Scientist: The target is a DUF5648 domain-containing protein from Stereum hirsutum.

Target sequence: MQGDIFCDPESAFTAFYRAYNGPTVDHFYTTSVTELDNAVNQLGYSAEGITRRVLTAESACPYIKSEPLYRAYSTTAFDHFYTTSESEWNNAIVNLGYNREGIAGYVYADQVCDSIPLFRTYGAAGTDYFYTANEQEYDGVVEGGFADEGIVGYILPA

Starting minibinder sequence: QDFKDMTASEARASLLRAVDEAVKEGLISAKDKVDAMSSLHDDYMKDLRSRLGPDGKLSPKARAKANAKFKAALIKALEKIRKLLRRKRRRQ

Co-folded model of the target and the binder:
């Protein structure tokens, strides 16, 4: 039995909700229903459904690498920013005027367990970081002028 | 140009470009940019909070009013920065 590859159980994953604020041009992602409800009901966001699913904690599987997805927010750019890179996160805080907002969830570092890429894009006109696992959405925003910033990590299909 | 036809997002994008240019030209400081943009952010969030209904939610009408006020604030800031930029260009 040693050497079997085990994946995290379904109970280790939770919905990664997306919301959008048109006036501020900001995409906001959270696993917290409380944060989502607050954004939609009190902060002027519109719910855009579930991006996909993320881990609620580091993977418990001994041969699988997972990483925290760090969150930051800028009151100057009106923008939420997500990264697995602690150095990128620190740079956003120190040099780009973002504020730390902790860990939004956990993602796989490699494409394992039927996971799919979470793409990052950036729209300079609106100072908007946009994340999606939907390839048509990703292709569309890049064709529309968003910078392609590659894969942040791997997340589970809905 | 007629600012009344701009959406809030268009007004914000135009403001960011104008503010960045004004900083580059030395007409305002980087701190002035941070203070101005953060003030617009904080005022918008405060306005949204002030319009919550008895159920703790923004109605569609309240949301539309907050967004209109935010757009107006963005346009006012944009007009101010564009005046600074035009004055610099005329002196050159």
């Amino acid at each position: 039995m040693q050497g079997d590859i085990f994946c995290d159980p379904e109970s280790a994953f939770t919905a990664f909700y997306r919301a959008y604020n048109g006036p501020t041009v900001d995409h906001f992602y959270t696993t917290s229903v409380t944060e989502l409800d607050n954004a939609v009901n009190q902060l002027g966001y519109s719910a855009e459904g579930i991006t996909r699913r993320v881990l609620t904690a580091e993977s418990a599987c001994p041969y699988i690498k997972s990483e925290p997805l760090y969150r930051a927010y800028s009151t100057t750019a009106f923008d939420h920013f997500y990264t697995t890179s602690e150095s990128e996160w620190n740079n956003a805080i120190v040099n780009l005027g973002y504020n730390r907002e902790g860990i939004a969830g956990y993602v796989y570092a490699d494409q394992v367990c039927d996971s799919i890429p979470l793409f990052r894009t950036y729209g300079a006109a609106g100072t908007d970081y946009f994340y999606t696992a939907n390839e048509q959405e990703y292709d569309g925003v890049v064709e529309g002028g968003f910078a392609d910033e590659g894969i942040v990590g791997y997340i589970l299909p809905a | 140009q007629d600012f009344k036809d701009m959406t809030a997002s268009e007004a914000r994008a135009s403001l960011l470009r104008a503010v960045d240019e004004a900083v580059k030209e030395g007409l305002i400081s980087a701190k002035d940019k941070v203070d101005a943009m953060s003030s617009l952010h904080d005022d918008y969030m405060k306005d949204l909070r002030s319009r919550l209904g008895p159920d703790g939610k923004l109605s569609p009408k309240a949301r539309a009013k907050a967004n209109a006020k935010f757009k107006a604030a963005l346009i006012k800031a944009l007009e101010k920065i564009r005046k600074l930029l035009r004055r610099k260009r005329r002196r050159q």

Colleague: Every structure and every effect on binding here is a computational prediction, not a measurement.

Scientist: The first trial makes H41Q, K57E and N67D in the binder. Is this a poorer binder than the starting design?

Colleague: Yes, it is predicted to be far poorer, with no reliable placement on the target. H41 originally hydrogen-bonds to target Y73 and nestles against Y73, T75 and F78, while binder K57 and N67 meet target N41 and P23. Losing the histidine ring may matter, but so may the new negative charges.

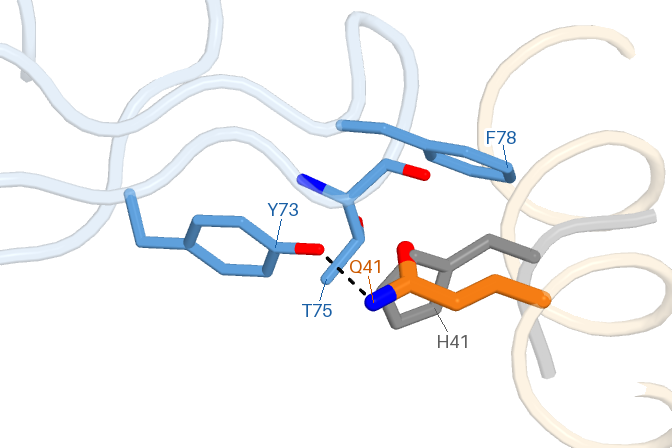
H41Q is shown with the old side chain gray, the new one orange, and target Y73, T75 and F78 blue. These views use one predicted model apiece and draw its polar contacts as dashes; the text follows the consensus of the predictions, so the two can differ.

Scientist: Is the binder worse after K57S and R63F?

Colleague: Yes, it is expected to bind worse. S57 still rests on target N41. F63 lies against target P23 and G44 but cannot make arginine's hydrogen bond to the Y45 backbone, a plausible cost. Binder F70 also loses contact with target T24.

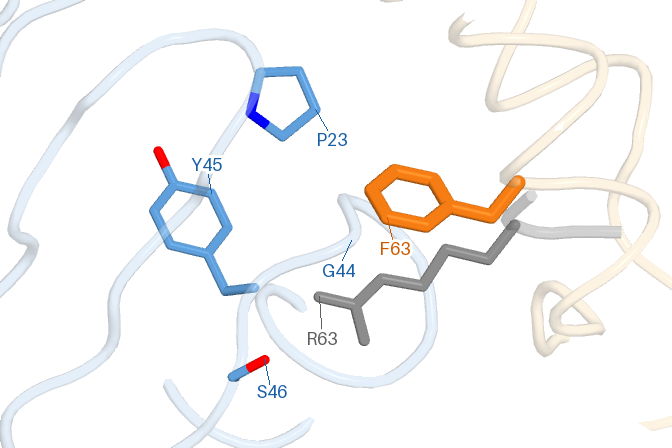
R63F is shown beside target P23, G44, Y45 and S46.

Scientist: Which way do S38K and G56E shift affinity?

Colleague: Upward, by prediction, and this becomes the working design. K38 gives up serine's hydrogen bond to target T75 and only grazes it, while E56 keeps glycine's backbone hydrogen bond to target Q42. These contacts don't explain the gain.

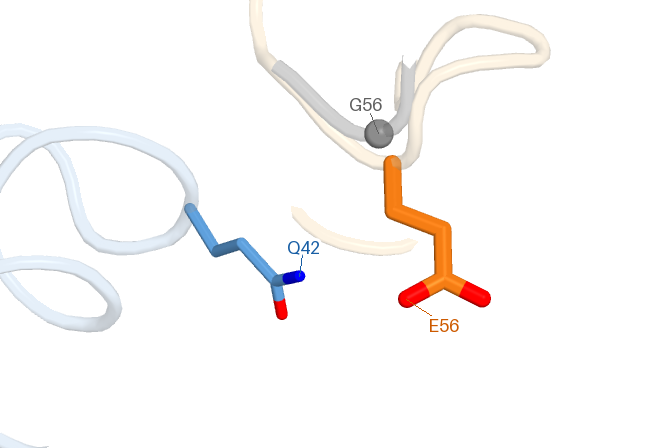
G56E is shown with target Q42.

Scientist: If a variant with L48M, E56G and R82L were built, would it beat the working design?

Colleague: Probably not; it is predicted to fall short. M48 still leans on target L43, and binder position 82 makes no lasting contact. But G56 loses its backbone bond to target Q42, and binder R63 its bond to target Y45. Glycine may loosen the binder's loop.

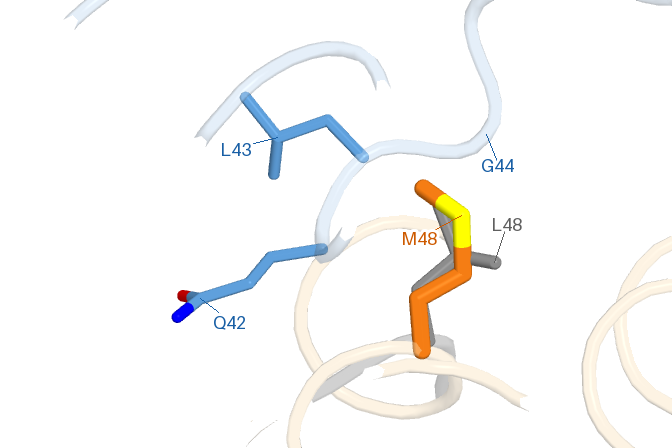
L48M is shown near target Q42, L43 and G44.

Scientist: Judge S9A, L16I and R63K: does binding drop?

Colleague: No, predicted binding climbs, and all three carry forward. Positions 9 and 16, in the binder's first helix, only skim the target before and after. In the third helix, K63 keeps the hydrogen bond to target G44's backbone, drops those to V40 and Y45, and gains one to S46. Lysine's compact amine may suit that polar spot, though no swap is isolated.

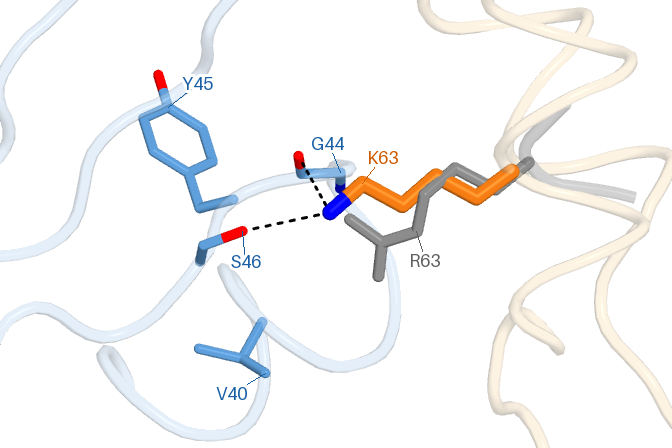
R63K is shown with target V40, G44, Y45 and S46.

Scientist: Is the variant with V34I and L58M a poorer binder than the working design?

Colleague: Yes, poorer in the model. Either residue at 34 just brushes target T76. M58 keeps the backbone-to-backbone bond with target N41 but loses leucine's packing against N41 and Q42, which may contribute.

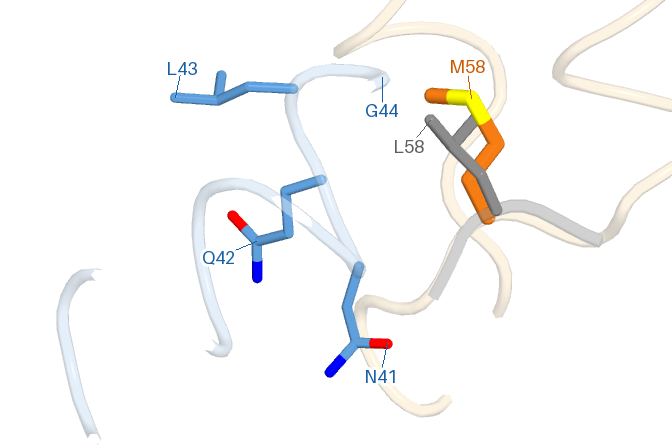
L58M is shown beside target N41 through G44.

Scientist: Is the binder worse after R12K, V19T and L48M?

Colleague: No, it is predicted to bind better, and becomes the working design. Like arginine, K12 lies against target F78 and hydrogen-bonds to T127 and the backbones of A77 and G126. It adds a bond to target T24's backbone, so its amine may fit well among these oxygens. Binder Y44 also gains a hydrogen bond to target N21. T19 stays off the interface, and M48 keeps touching target L43.

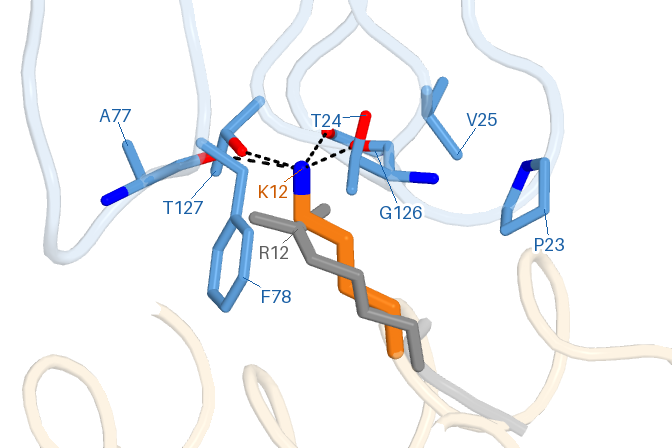
R12K is shown among target T24, A77, F78, G126 and T127.

Scientist: In which direction do A8L, K12I and H41N move affinity?

Colleague: Steeply downward, by prediction, and no dependable complex emerges. Isoleucine cannot make K12's hydrogen bonds, asparagine lacks the ring that H41 sets against target Y73 and F78, and leucine may crowd target P23 where alanine fits. Any could contribute.

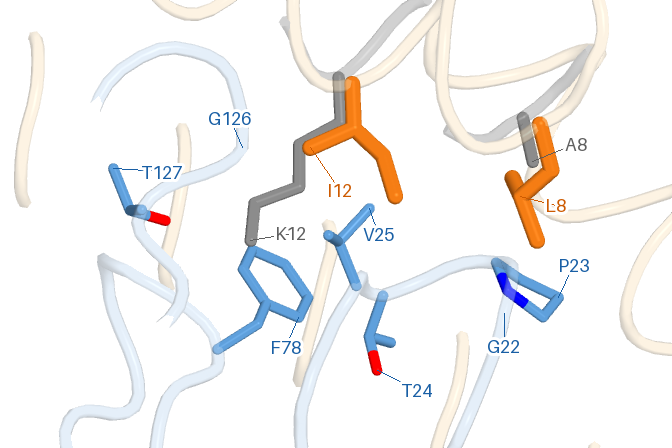
K12I and A8L are laid onto the earlier design's pose, near target P23, T24, F78 and T127.

Scientist: Would a variant with K4E, R49A and R82L beat the working design?

Colleague: Probably not; they are predicted to be even, so the swaps are dropped. None of these positions steadily touches the target before or after, which may be why losing their positive charges matters little.

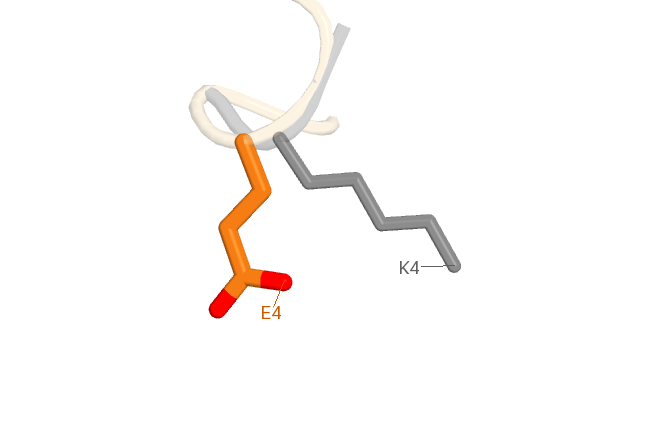
K4E is shown with no target residue close enough to draw.

Scientist: Judge K12E, K38E and H41L: does binding drop?

Colleague: Yes, computed binding drops sharply, and the binder finds no convincing position. E12 would put a negative charge among the target backbone oxygens that lysine bonds to, and L41 cannot hydrogen-bond to target Y73. K38 only brushes target T75 and T76, making that swap a less obvious cause.

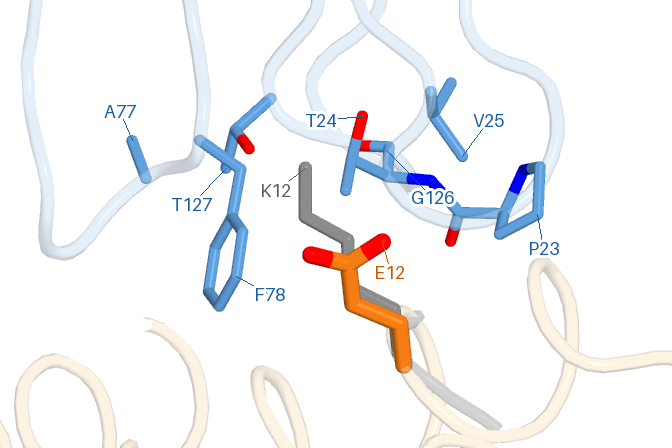
K12E is laid onto the earlier design's pose, among target T24, A77, G126 and T127.

Scientist: Do D32E and K61E make a poorer binder?

Colleague: No, an equivalent one by prediction, and the working design stands. These sites, in the binder's second and third helices, stay clear of the interface, consistent with even a charge reversal being tolerated.

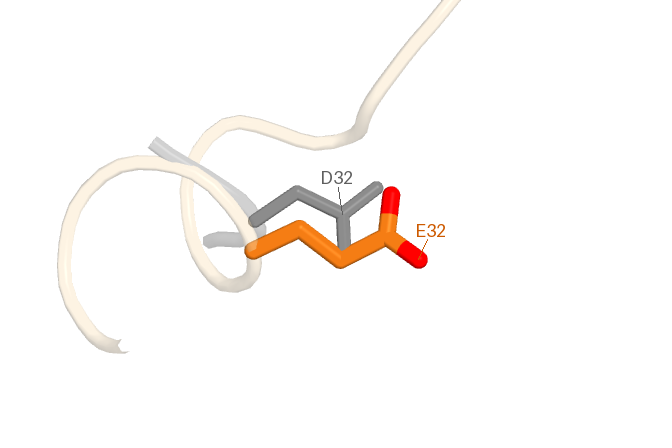
D32E is shown with no target residue within drawing range.

Scientist: Is the binder worse after K12L, M48V and K63H?

Colleague: Yes, it is expected to bind far worse, with no trustworthy bound structure. Leucine removes the amine linking target T24, A77, G126 and T127. Valine may not reach target L43, and histidine may miss the bonds to target G44 and S46. Position 12 is a recurring suspect, though never changed alone.

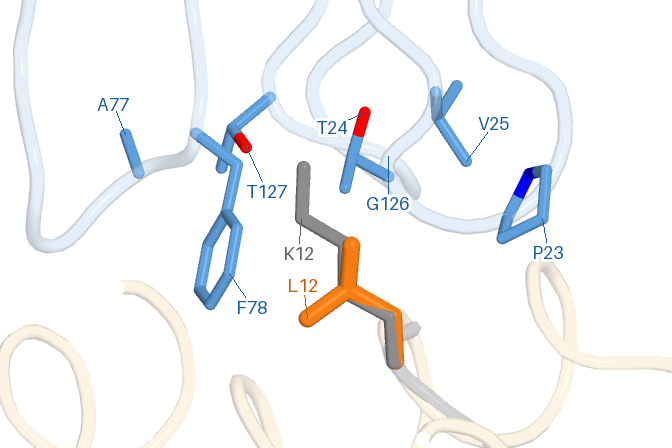
K12L is laid onto the earlier design's pose, beside target T24, A77, F78 and G126.

Scientist: Predict how A13K, I16V and M45Q shift affinity.

Colleague: Neither way; modelled affinity is about unchanged, and the swaps aren't kept. K13 stretches across target V25, A125 and G126, where alanine only grazes A125. V16 still meets target T127, and binder position 45 stays marginal. Extra contact need not mean a better design.

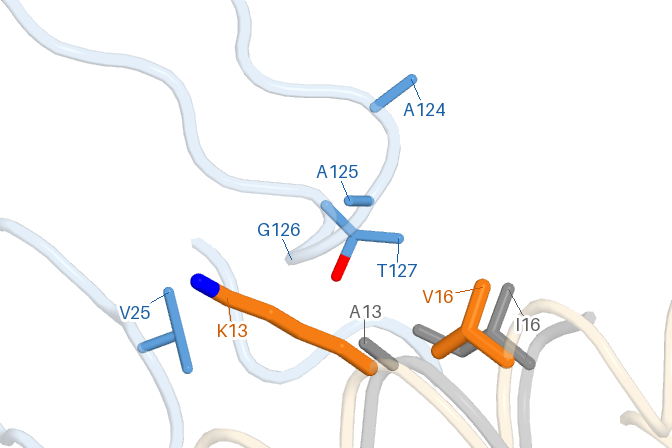
A13K and I16V are shown with target V25, A125, G126 and T127.

Scientist: If built, would a variant with L27A, V34H, L58I and E79K beat the working design?

Colleague: Most likely yes, the prediction says, and all four carry forward. H34 settles against target T76, which valine scarcely reaches. I58 keeps its backbone bond to target N41 but leaves Q42, and binder positions 27 and 79 make no steady contact. Binder K12 and I16 gain packing against target V25 and G126, binder M48 shifts from target L43 to G44, and binder K63 loses its bond to target S46. Histidine's reach may help, but the credit can't be assigned.

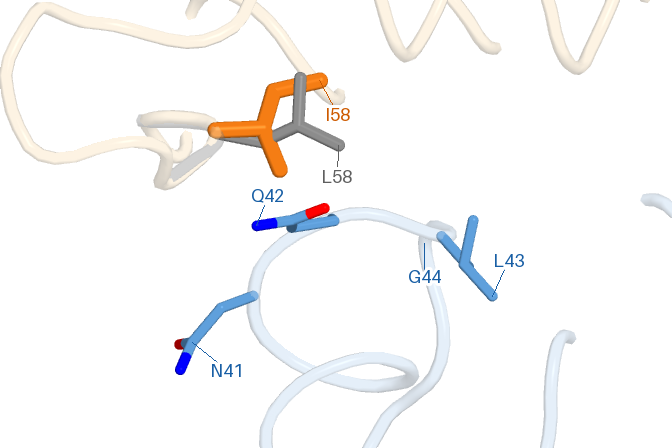
L58I is shown beside target N41 through G44.

Scientist: Judge A9F, L40I, Y44E and N67S: does binding drop?

Colleague: Yes, heavily in the model, which cannot place the binder with confidence. E44 removes the tyrosine that hydrogen-bonds to target N21 and covers T24. F9 may be too bulky beside target G22, P23 and V25, and S67 offers less surface to P23. Binder L40 makes only glancing contact with target F78 to begin with.

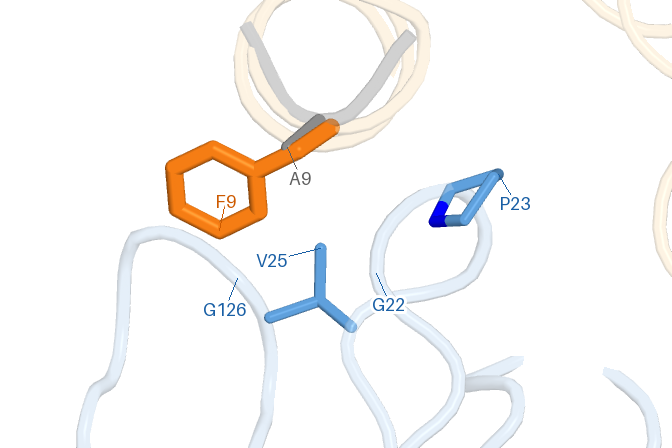
A9F is laid onto the earlier design's pose, near target G22, P23 and V25.

Scientist: Is the variant with M37Q, E56R and N67E a poorer binder?

Colleague: Yes, it is computed to be poorer. The three positions keep their respective contacts with target T76, Q42 and P23. However, binder Y44 loses its bond to target N21, and binder M48 moves from target G44 back to L43, so the cost may be indirect.

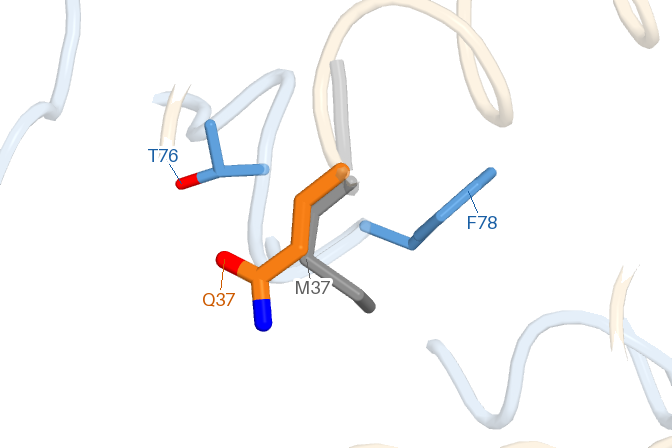
M37Q is shown with target T76 and F78.

Scientist: Is the binder worse after A8F, E56H, I58L and F70Y?

Colleague: Yes, it is predicted to bind far worse. F8 adds target G22 to its P23 contact, L58 packs against target N41 and Q42, and Y70 keeps phenylalanine's partners. But H56 loses the backbone bond to target Q42, and binder Y44 and I16 lose target N21 and G126. Added bulk near target P23 may disturb the fit, though the contacts hardly explain so large a fall.

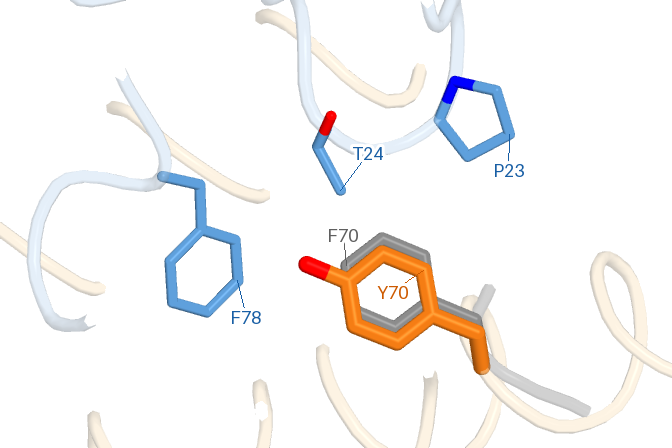
F70Y is shown against target P23, T24 and F78.

Scientist: Which way do Y44T and F70L shift affinity?

Colleague: Far downward in the prediction, leaving no credible bound arrangement. Both original rings press on target T24, with Y44 also bonding to target N21 and F70 covering target P23 and F78. Smaller side chains probably leave that surface poorly filled.

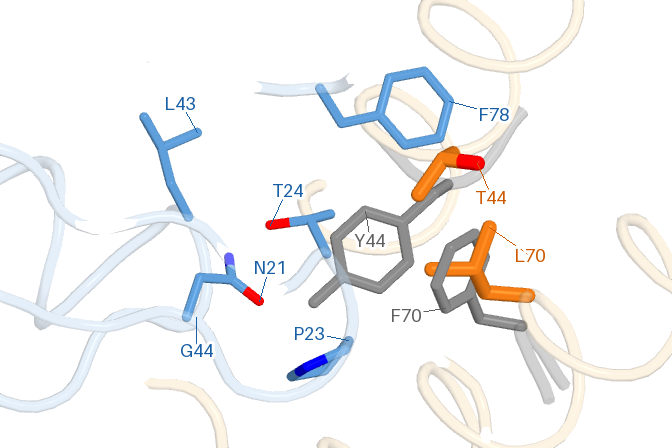
F70L and Y44T are laid onto the earlier design's pose, near target N21, P23, T24 and F78.

Scientist: Which design is best overall?

Colleague: The one carrying S9A, R12K, L16I, V19T, L27A, V34H, S38K, L48M, G56E, L58I, R63K and E79K. It is predicted to bind far better than the start, with a confidently modelled interface.

Its sequence is: QDFKDMTAAEAKASLIRATDEAVKEGAISAKDKHDAMKSLHDDYMKDMRSRLGPDEKISPKAKAKANAKFKAALIKALKKIRKLLRRKRRRQ

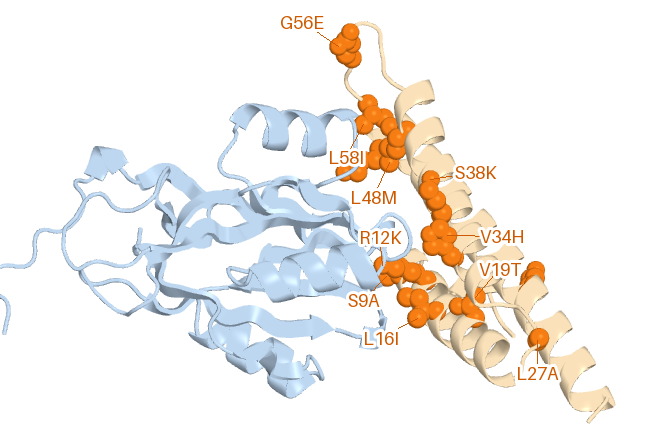
The final complex shows the target pale blue, the binder pale orange, and side chains differing from the start as orange spheres.

Scientist: What does this target want from a binder?

Colleague: The swaps come in groups, so each preference is an inference. The predictions favor a positive hydrogen-bond donor at binder position 12, particularly lysine, reaching target T24, A77, G126 and T127. They favor rings on the binder too: H41 against target Y73 and F78, Y44 at target N21 and T24, and F70 over target P23, T24 and F78.

Around that core, they favor binder K63 at target G44, binder H34 and M37 on target T76, and a loop whose backbone at 56 and 58 bonds to target Q42 and N41. Binder positions 8 and 9 seem best kept small. The things to avoid are acidic or hydrophobic residues at 12, loss of those rings, and extra bulk beside target P23. Charge changes confined to sites away from the interface make little predicted difference.